User: The target is antibiotic biosynthesis monooxygenase from Burkholderiales.

Target sequence: MQALVVEFRIYAPHIDAFAKAIVENARASREGEPGCRQFDVCRDPSDPSVFFLYELYDDEAAVQAHLQSPHFLQMNAATEDWVSAKTVWRRERIAP

Starting nanobody, numbered sequentially like the target: QVQLVESGGGLAQAGGSLRLSCAASGRRISHLPMAWFRQPPGKEREFVAAGHAGDARTYYADSVKGRFTISRDNAKNTVYLQMNSLKPEDTAVYYCAAGEIFDGLRERDFHYWGQGTQVTVSS

Here is the predicted structure of the unmutated complex.
Amino acid sequence: MQALVVEFRIYAPHIDAFAKAIVENARASREGEPGCRQFDVCRDPSDPSVFFLYELYDDEAAVQAHLQSPHFLQMNAATEDWVSAKTVWRRERIAP
Amino acid sequence: QVQLVESGGGLAQAGGSLRLSCAASGRRISHLPMAWFRQPPGKEREFVAAGHAGDARTYYADSVKGRFTISRDNAKNTVYLQMNSLKPEDTAVYYCAAGEIFDGLRERDFHYWGQGTQVTVSS
Repeated sequence: MQALVVEFRIYAPHIDAFAKAIVENARASREGEPGCRQFDVCRDPSDPSVFFLYELYDDEAAVQAHLQSPHFLQMNAATEDWVSAKTVWRRERIAP
Repeated sequence: QVQLVESGGGLAQAGGSLRLSCAASGRRISHLPMAWFRQPPGKEREFVAAGHAGDARTYYADSVKGRFTISRDNAKNTVYLQMNSLKPEDTAVYYCAAGEIFDGLRERDFHYWGQGTQVTVSS
């Protein structure tokens, strides 16, 4: 399985709107993508501007399907100017 | 969507220099991994250089290492490829590319592509 490990930092005025947008993207991914197995949205409890995502996909093809999905593209378009920093790492999940 | 427009290609002499530019719109390049690929005449497109946003690391194909430098100007939303000590084998169409995943260096890891700019190096 392929994991995407994502961190966002959000400009303060947009934190609540971003949280709503990323939670909806997570729901759309879980419900609309056959290859999306898990999509966790986490916040840093000491810094409300920092979000951490753990996303799990069947394989690389499932990752590409997510990155080309309408809900992913729409989320990026809506949130681009709210994001001060973003990192996305791909990892192979070898266990539970 | 991301639109990418390359410029700065042209004719150079062996040993000369060129600087390619890639102007991006629709997304901030500070959020994206950015790369240069090239397609030599009659050959498949090949990786040249990459730089990742949030990580200052840069990556180069062995054939260009020490001669080419990738850089970016986030304020201008523009990526550059400085090409020094040019050789005839550097003749190719050069493409700017952007991806979503920071540690991807393969052609399929890049989802947005420019139309390319021709570089011709004569002996």

Advisor: All structures and binding effects discussed here are computed, not measured.

User: What does the nanobody mutation Arg28→Thr do in the first trial?

Advisor: Its predicted effect is strongly negative. In CDR1, Arg28 forms a salt bridge with target Asp81, rests against target Glu80 and hydrogen-bonds to it through the backbone. With threonine, no reliable binding pose emerges, probably because a short, neutral side chain cannot serve this acidic patch. The starting design remains the incumbent, the best so far.

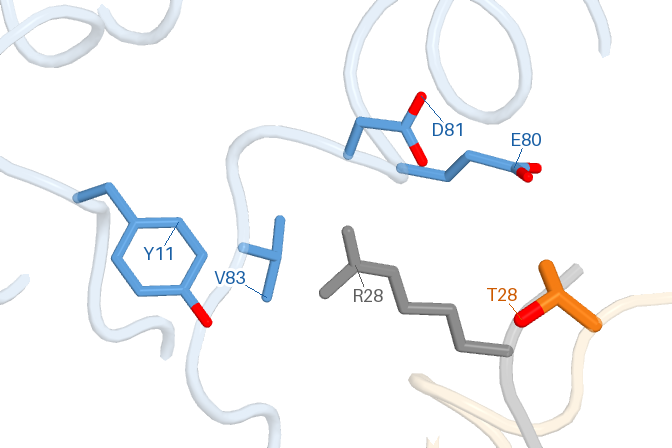
Arg28→Thr near target Glu80, Asp81 and Val83, with the old side chain gray, the new one orange and target residues blue. Dashes in these pictures mark polar contacts in a single prediction; the description keeps to bonds found in a majority of the models.

User: What about His31→Leu, Gly54→Ser and His111→Gln together?

Advisor: The predicted effect is positive, and all three enter the incumbent. In CDR1, Leu31 gives up histidine's hydrogen bonds to target Glu80 and Val83 and nestles against the nonpolar Val83 and Ala85. Ser54 in CDR2 brushes target Lys86 and Thr87, while Gln111 in CDR3 preserves the hydrogen bond to target Gln64. The binder's Arg28 also trades its Asp81 salt bridge for one with Glu80 and bonds to the target backbone. No single mutation can take the credit.

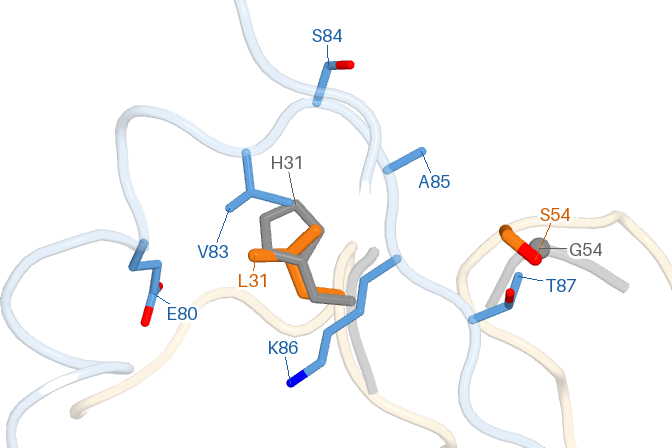
His31→Leu and Gly54→Ser beside target Glu80 and Val83 through Thr87.

User: And Phe102→Ala, in CDR3?

Advisor: The predicted effect is neutral, so the incumbent stays. Phenylalanine lies along the target strand from Lys86 to Trp89. Alanine loses that packing but keeps the backbone-to-backbone hydrogen bond with target Val88, and binder Ser54 gains a bond to target Thr87. The ring appears dispensable.

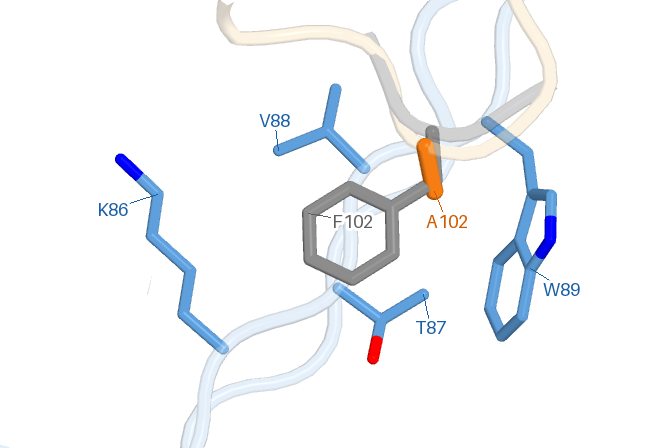
Phe102→Ala beside target Lys86, Thr87, Val88 and Trp89.

User: How does Phe102→Ser compare?

Advisor: Here the predicted effect is positive, and Ser102 is carried forward. Serine retains the backbone pairing with target Val88, sits against that residue and adds a side-chain hydrogen bond to its backbone. Both serine and alanine cost binder Asp103 a bond to the backbone of target Arg90, so the hydroxyl is the likely advantage.

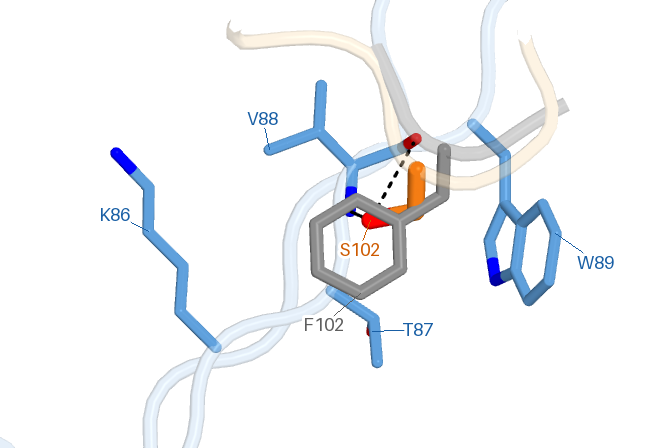
Phe102→Ser with target Lys86 through Trp89.

User: What happens with Pro33→Asn?

Advisor: This CDR1 mutation has a positive predicted effect and joins the incumbent. Neither residue touches the target consistently, so direct contacts do not explain the gain. Binder Leu31 now also leans on target Glu80, which may mean that removing the rigid proline lets the loop settle differently.

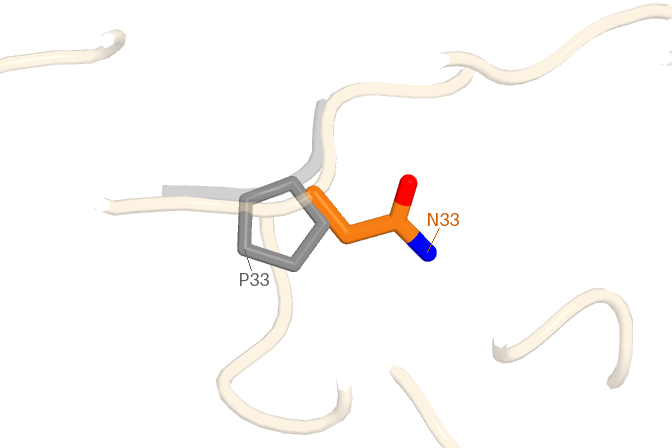
Pro33→Asn, with no target residue close enough to draw.

User: Suppose Arg27→Gln, Leu31→Ala and Asp103→Thr are combined.

Advisor: The predicted effect is sharply negative, with no dependable pose. In the incumbent, Arg27 in CDR1 pairs with target Glu80, Leu31 covers target Val83 and Ala85, and Asp103 in CDR3 lies on target Trp89 and pairs with Arg91. The trial removes both charges and trims the leucine, and any of these could be responsible.

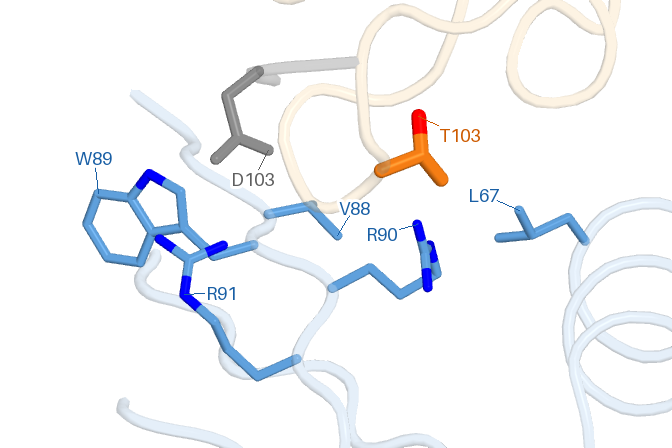
Asp103→Thr overlaid on the incumbent's pose, near target Trp89, Arg90 and Arg91.

User: What does Gln111→Ser do alone?

Advisor: It has a large negative predicted effect, and the complex can no longer be modelled with confidence. Gln111 hydrogen-bonds to target Gln64 and rests on Leu67, both helical residues. Serine is polar too, but probably too short to reach them. The longer histidine of the starting design also makes the Gln64 bond.

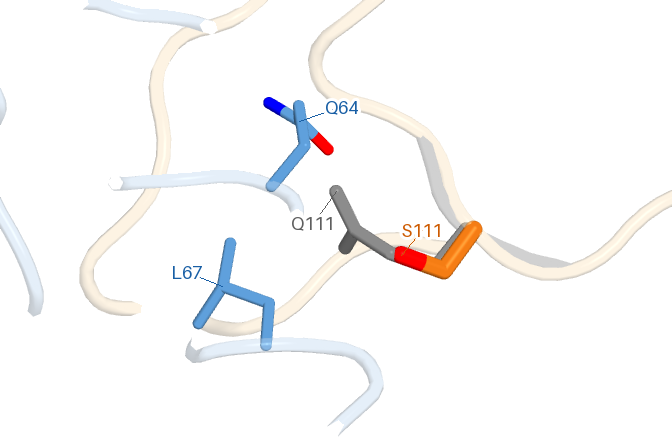
Gln111→Ser overlaid on the incumbent's pose, beside target Gln64 and Leu67.

User: How about Leu31→Phe, Arg108→Phe and Tyr112→Gln?

Advisor: Together their predicted effect is negative. Phe31 spreads over target Val83 through Lys86 but leaves Glu80. In CDR3, Phe108 lies against target Glu60 and Gln64 without arginine's salt bridge to Glu60, and Gln112 loses tyrosine's faint touch on target Leu73. Binder Arg27 also lets go of Glu80, although Arg28 regains Asp81. The added aromatic packing may not repay the lost charge pairs, but the causes cannot be separated.

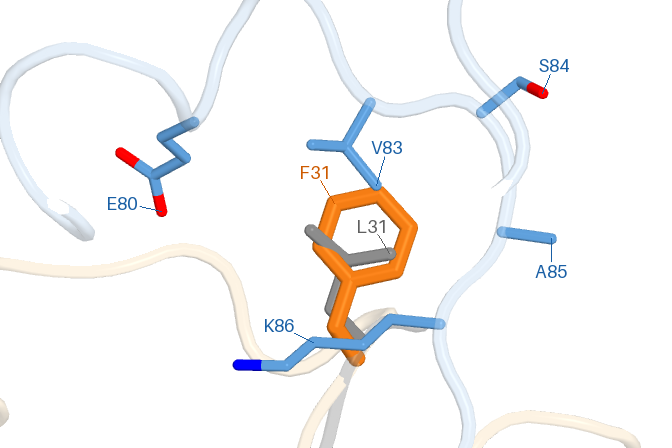
Leu31→Phe beside target Glu80 and Val83 through Lys86.

User: And Ser54→Ala?

Advisor: The predicted effect is essentially nil, and Ser54 stays. Serine sits against target Thr87, whereas alanine only grazes Thr87 and Lys86. The hydroxyl seems to matter little at this spot in CDR2.

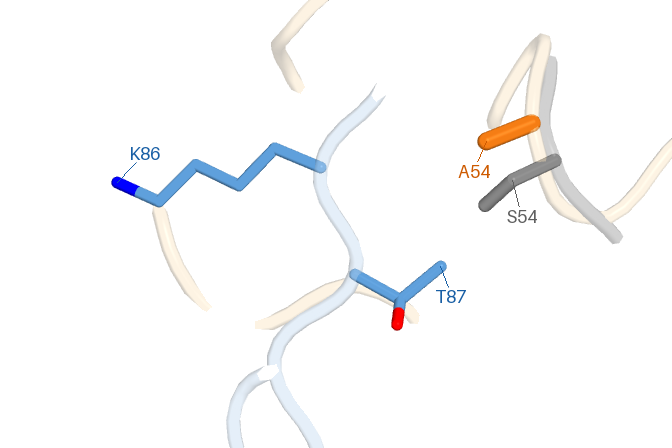
Ser54→Ala near target Lys86 and Thr87.

User: What comes of Leu31→Gly?

Advisor: A strongly negative predicted effect, with no trustworthy pose. Leucine fits against target Glu80, Val83 and Ala85. Glycine has no side chain to fill that space and makes the backbone more flexible, so lost packing, a looser CDR1 or both could be the cause.

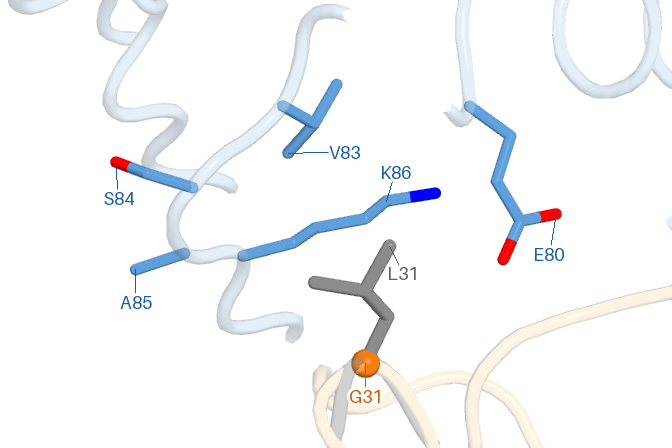
Leu31→Gly overlaid on the incumbent's pose, near target Glu80, Val83 and Ala85.

User: Consider Arg27→Ser, Arg106→Leu and Gln111→Leu.

Advisor: The predicted effect is heavily negative. Ser27 only skims target Glu80, where arginine formed a salt bridge. Leu106 in CDR3 loses the salt bridge to target Glu60 and makes no lasting contact. Leu111 still meets target Leu67, but its side chain cannot hydrogen-bond to Gln64. Binder Arg28 and Leu31 also lose some of their hold. A new bond from binder Glu100 to target Asn76 apparently cannot offset these combined losses.

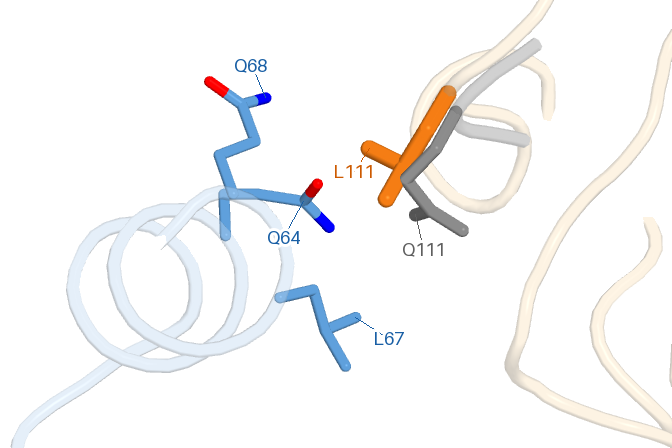
Gln111→Leu beside target Gln64, Leu67 and Gln68.

User: What about Leu31→Gln, Glu100→Asp and Gln111→His?

Advisor: This combination is also strongly negative in its predicted effect, leaving the pose uncertain. Glu100 in CDR3 lies against target Leu67 and Phe72 and pairs with Lys86. Aspartate keeps the charge but may lack the reach, while Gln31 brings an amide to where leucine met target Val83 and Ala85. His111 bonds to target Gln64 in the starting design, making it a less obvious suspect, though this trial cannot clear it.

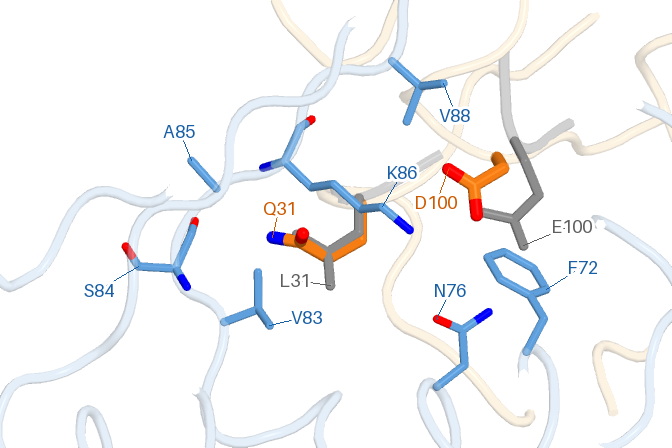
Leu31→Gln and Glu100→Asp overlaid on the incumbent's pose, near target Phe72, Val83, Ala85 and Lys86.

User: And Arg27→Leu, Leu31→Met and Glu100→Gln?

Advisor: No convincing pose is found, and the predicted effect is very negative. Leu27 and Gln100 lack the charges that paired with target Glu80 and Lys86, respectively. Methionine is a milder substitute for the leucine against target Val83, but its own contribution is unknown.

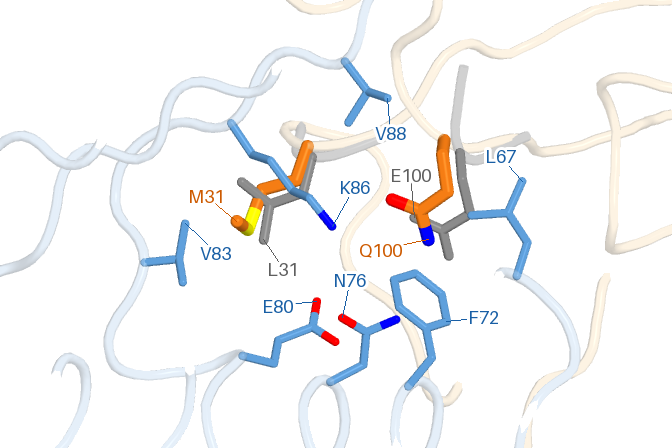
Leu31→Met and Glu100→Gln overlaid on the incumbent's pose, near target Leu67, Phe72, Val83 and Lys86.

User: How do Glu100→Ile, Ile101→Trp and Asp109→Glu fare?

Advisor: These CDR3 mutations have a large negative predicted effect and yield no credible pose. Ile100 cannot pair with target Lys86, and tryptophan may be too bulky where Ile101 fits against target Leu67 and Arg90. Asp109 has only marginal contact with Arg90 in the incumbent. Crowding and lost charge are both plausible explanations.

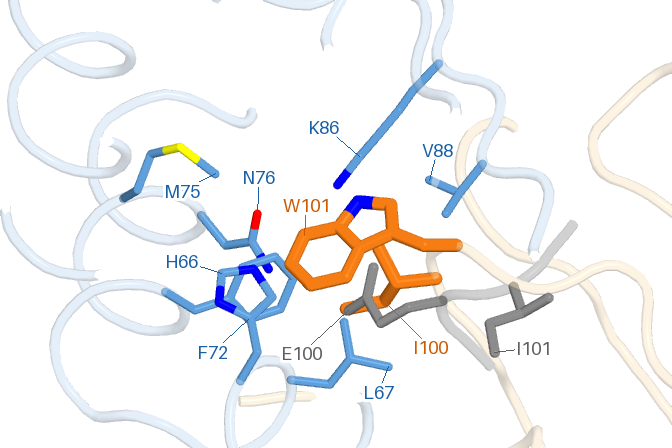
Ile101→Trp and Glu100→Ile overlaid on the incumbent's pose, near target Leu67, Phe72 and Lys86.

User: What follows from Gly26→Arg, Leu31→Ser and Ser102→Met?

Advisor: The predicted effect is steeply negative. In CDR1, Gly26 lightly touched target Glu80, yet Arg26 finds no stable partner, and Ser31 loses all of leucine's packing. Met102 keeps the backbone pairing with target Val88 and contacts Thr87, but lacks serine's extra hydrogen bond. The loss at 31 echoes the glycine trial, although it is not isolated here.

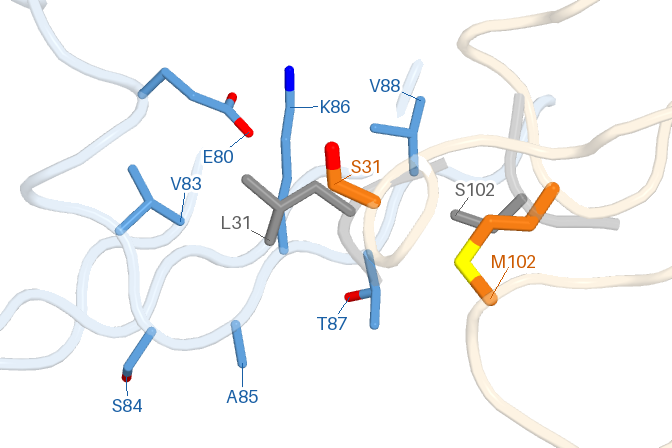
Ser102→Met and Leu31→Ser beside target Glu80 and Val83 through Val88.

User: What about Arg28→Thr with His52→Ser and Glu100→Phe?

Advisor: The predicted effect is negative. Thr28 scarcely reaches target Glu80 and loses arginine's hydrogen bonds to Glu80 and Val83. Position 52 in CDR2 has no consistent contact before or after. Phe100 covers target Leu67, Phe72 and Leu73, a nonpolar patch suited to a ring, but forfeits the Lys86 salt bridge. A pose survives, unlike with Arg28→Thr alone, but the designs differ too much to credit phenylalanine.

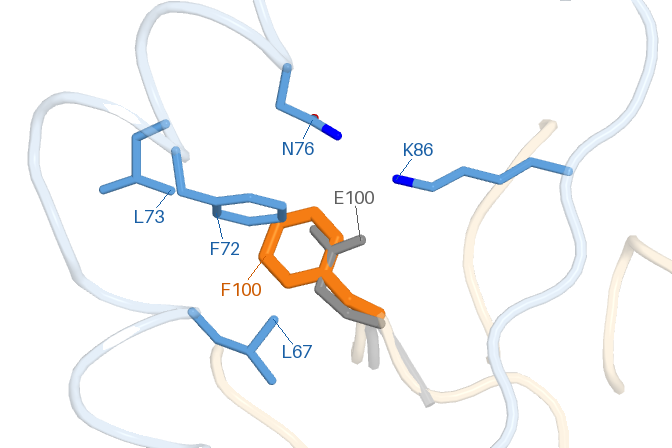
Glu100→Phe beside target Leu67, Phe72, Leu73 and Lys86.

User: And Arg108→Ser by itself?

Advisor: Its predicted effect is severely negative, with no well-defined pose. Arg108 forms a salt bridge with target Glu60 and a backbone hydrogen bond to Gln64. Serine offers neither charge nor reach. Since the variant carrying Phe108 retains a pose, bulk may help here as well as charge.

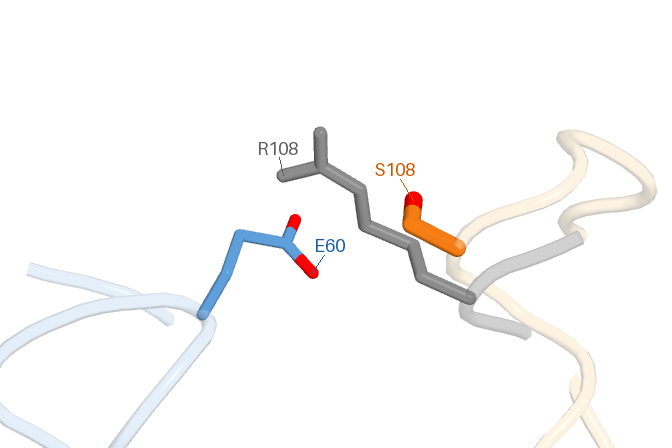
Arg108→Ser beside target Glu60.

User: What does Arg27→Glu do?

Advisor: The prediction shows a large negative effect, again without a reliable pose. Arg27 rests on target Asn76 and pairs with Glu80, despite lying near the positive Lys86. Glutamate would turn the attraction to Glu80 into repulsion, which probably outweighs any benefit near that lysine.

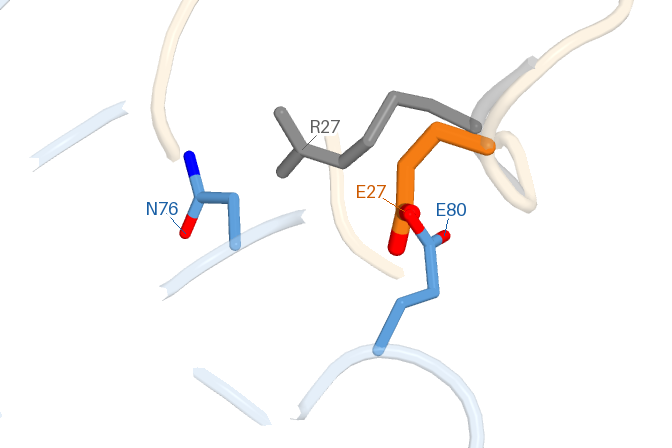
Arg27→Glu overlaid on the incumbent's pose, beside target Asn76 and Glu80.

User: Which design is best overall?

Advisor: The incumbent from the Pro33→Asn trial, which also carries His31→Leu, Gly54→Ser, Phe102→Ser and His111→Gln. Its predicted binding is far better than the starting design's, and its interface is modelled with confidence.

Final sequence: QVQLVESGGGLAQAGGSLRLSCAASGRRISLLNMAWFRQPPGKEREFVAAGHASDARTYYADSVKGRFTISRDNAKNTVYLQMNSLKPEDTAVYYCAAGEISDGLRERDFQYWGQGTQVTVSS

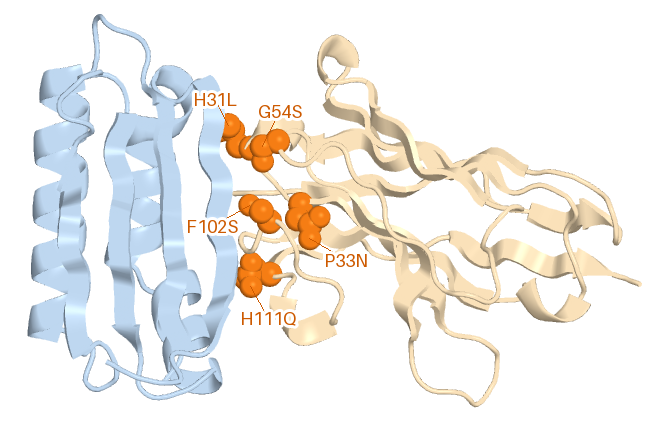
The final complex, with the target pale blue, the binder pale orange and side chains that differ from the start as orange spheres.

User: What does this target want from a binder?

Advisor: The predictions favor arginines facing its acidic helical residues: binder Arg27 and Arg28 at target Glu80, and Arg108 at Glu60. They favor a substantial nonpolar side chain such as Leu31 against target Val83 and Ala85, a small hydroxyl at 102 bonding to the backbone of target Val88, and a polar residue at 111 long enough to reach target Gln64. Asparagine is preferred to proline at 33, apparently indirectly, while 54 accepts serine or alanine.

Binder Glu100 at target Lys86, Ile101 at Leu67, Asp103 at Arg91 and Arg106 at Glu60 also look worth keeping, though they change only in combinations. The predictions weigh most clearly against reversing the charge at 27, shortening 28, 108 or 111, and removing the side chain at 31.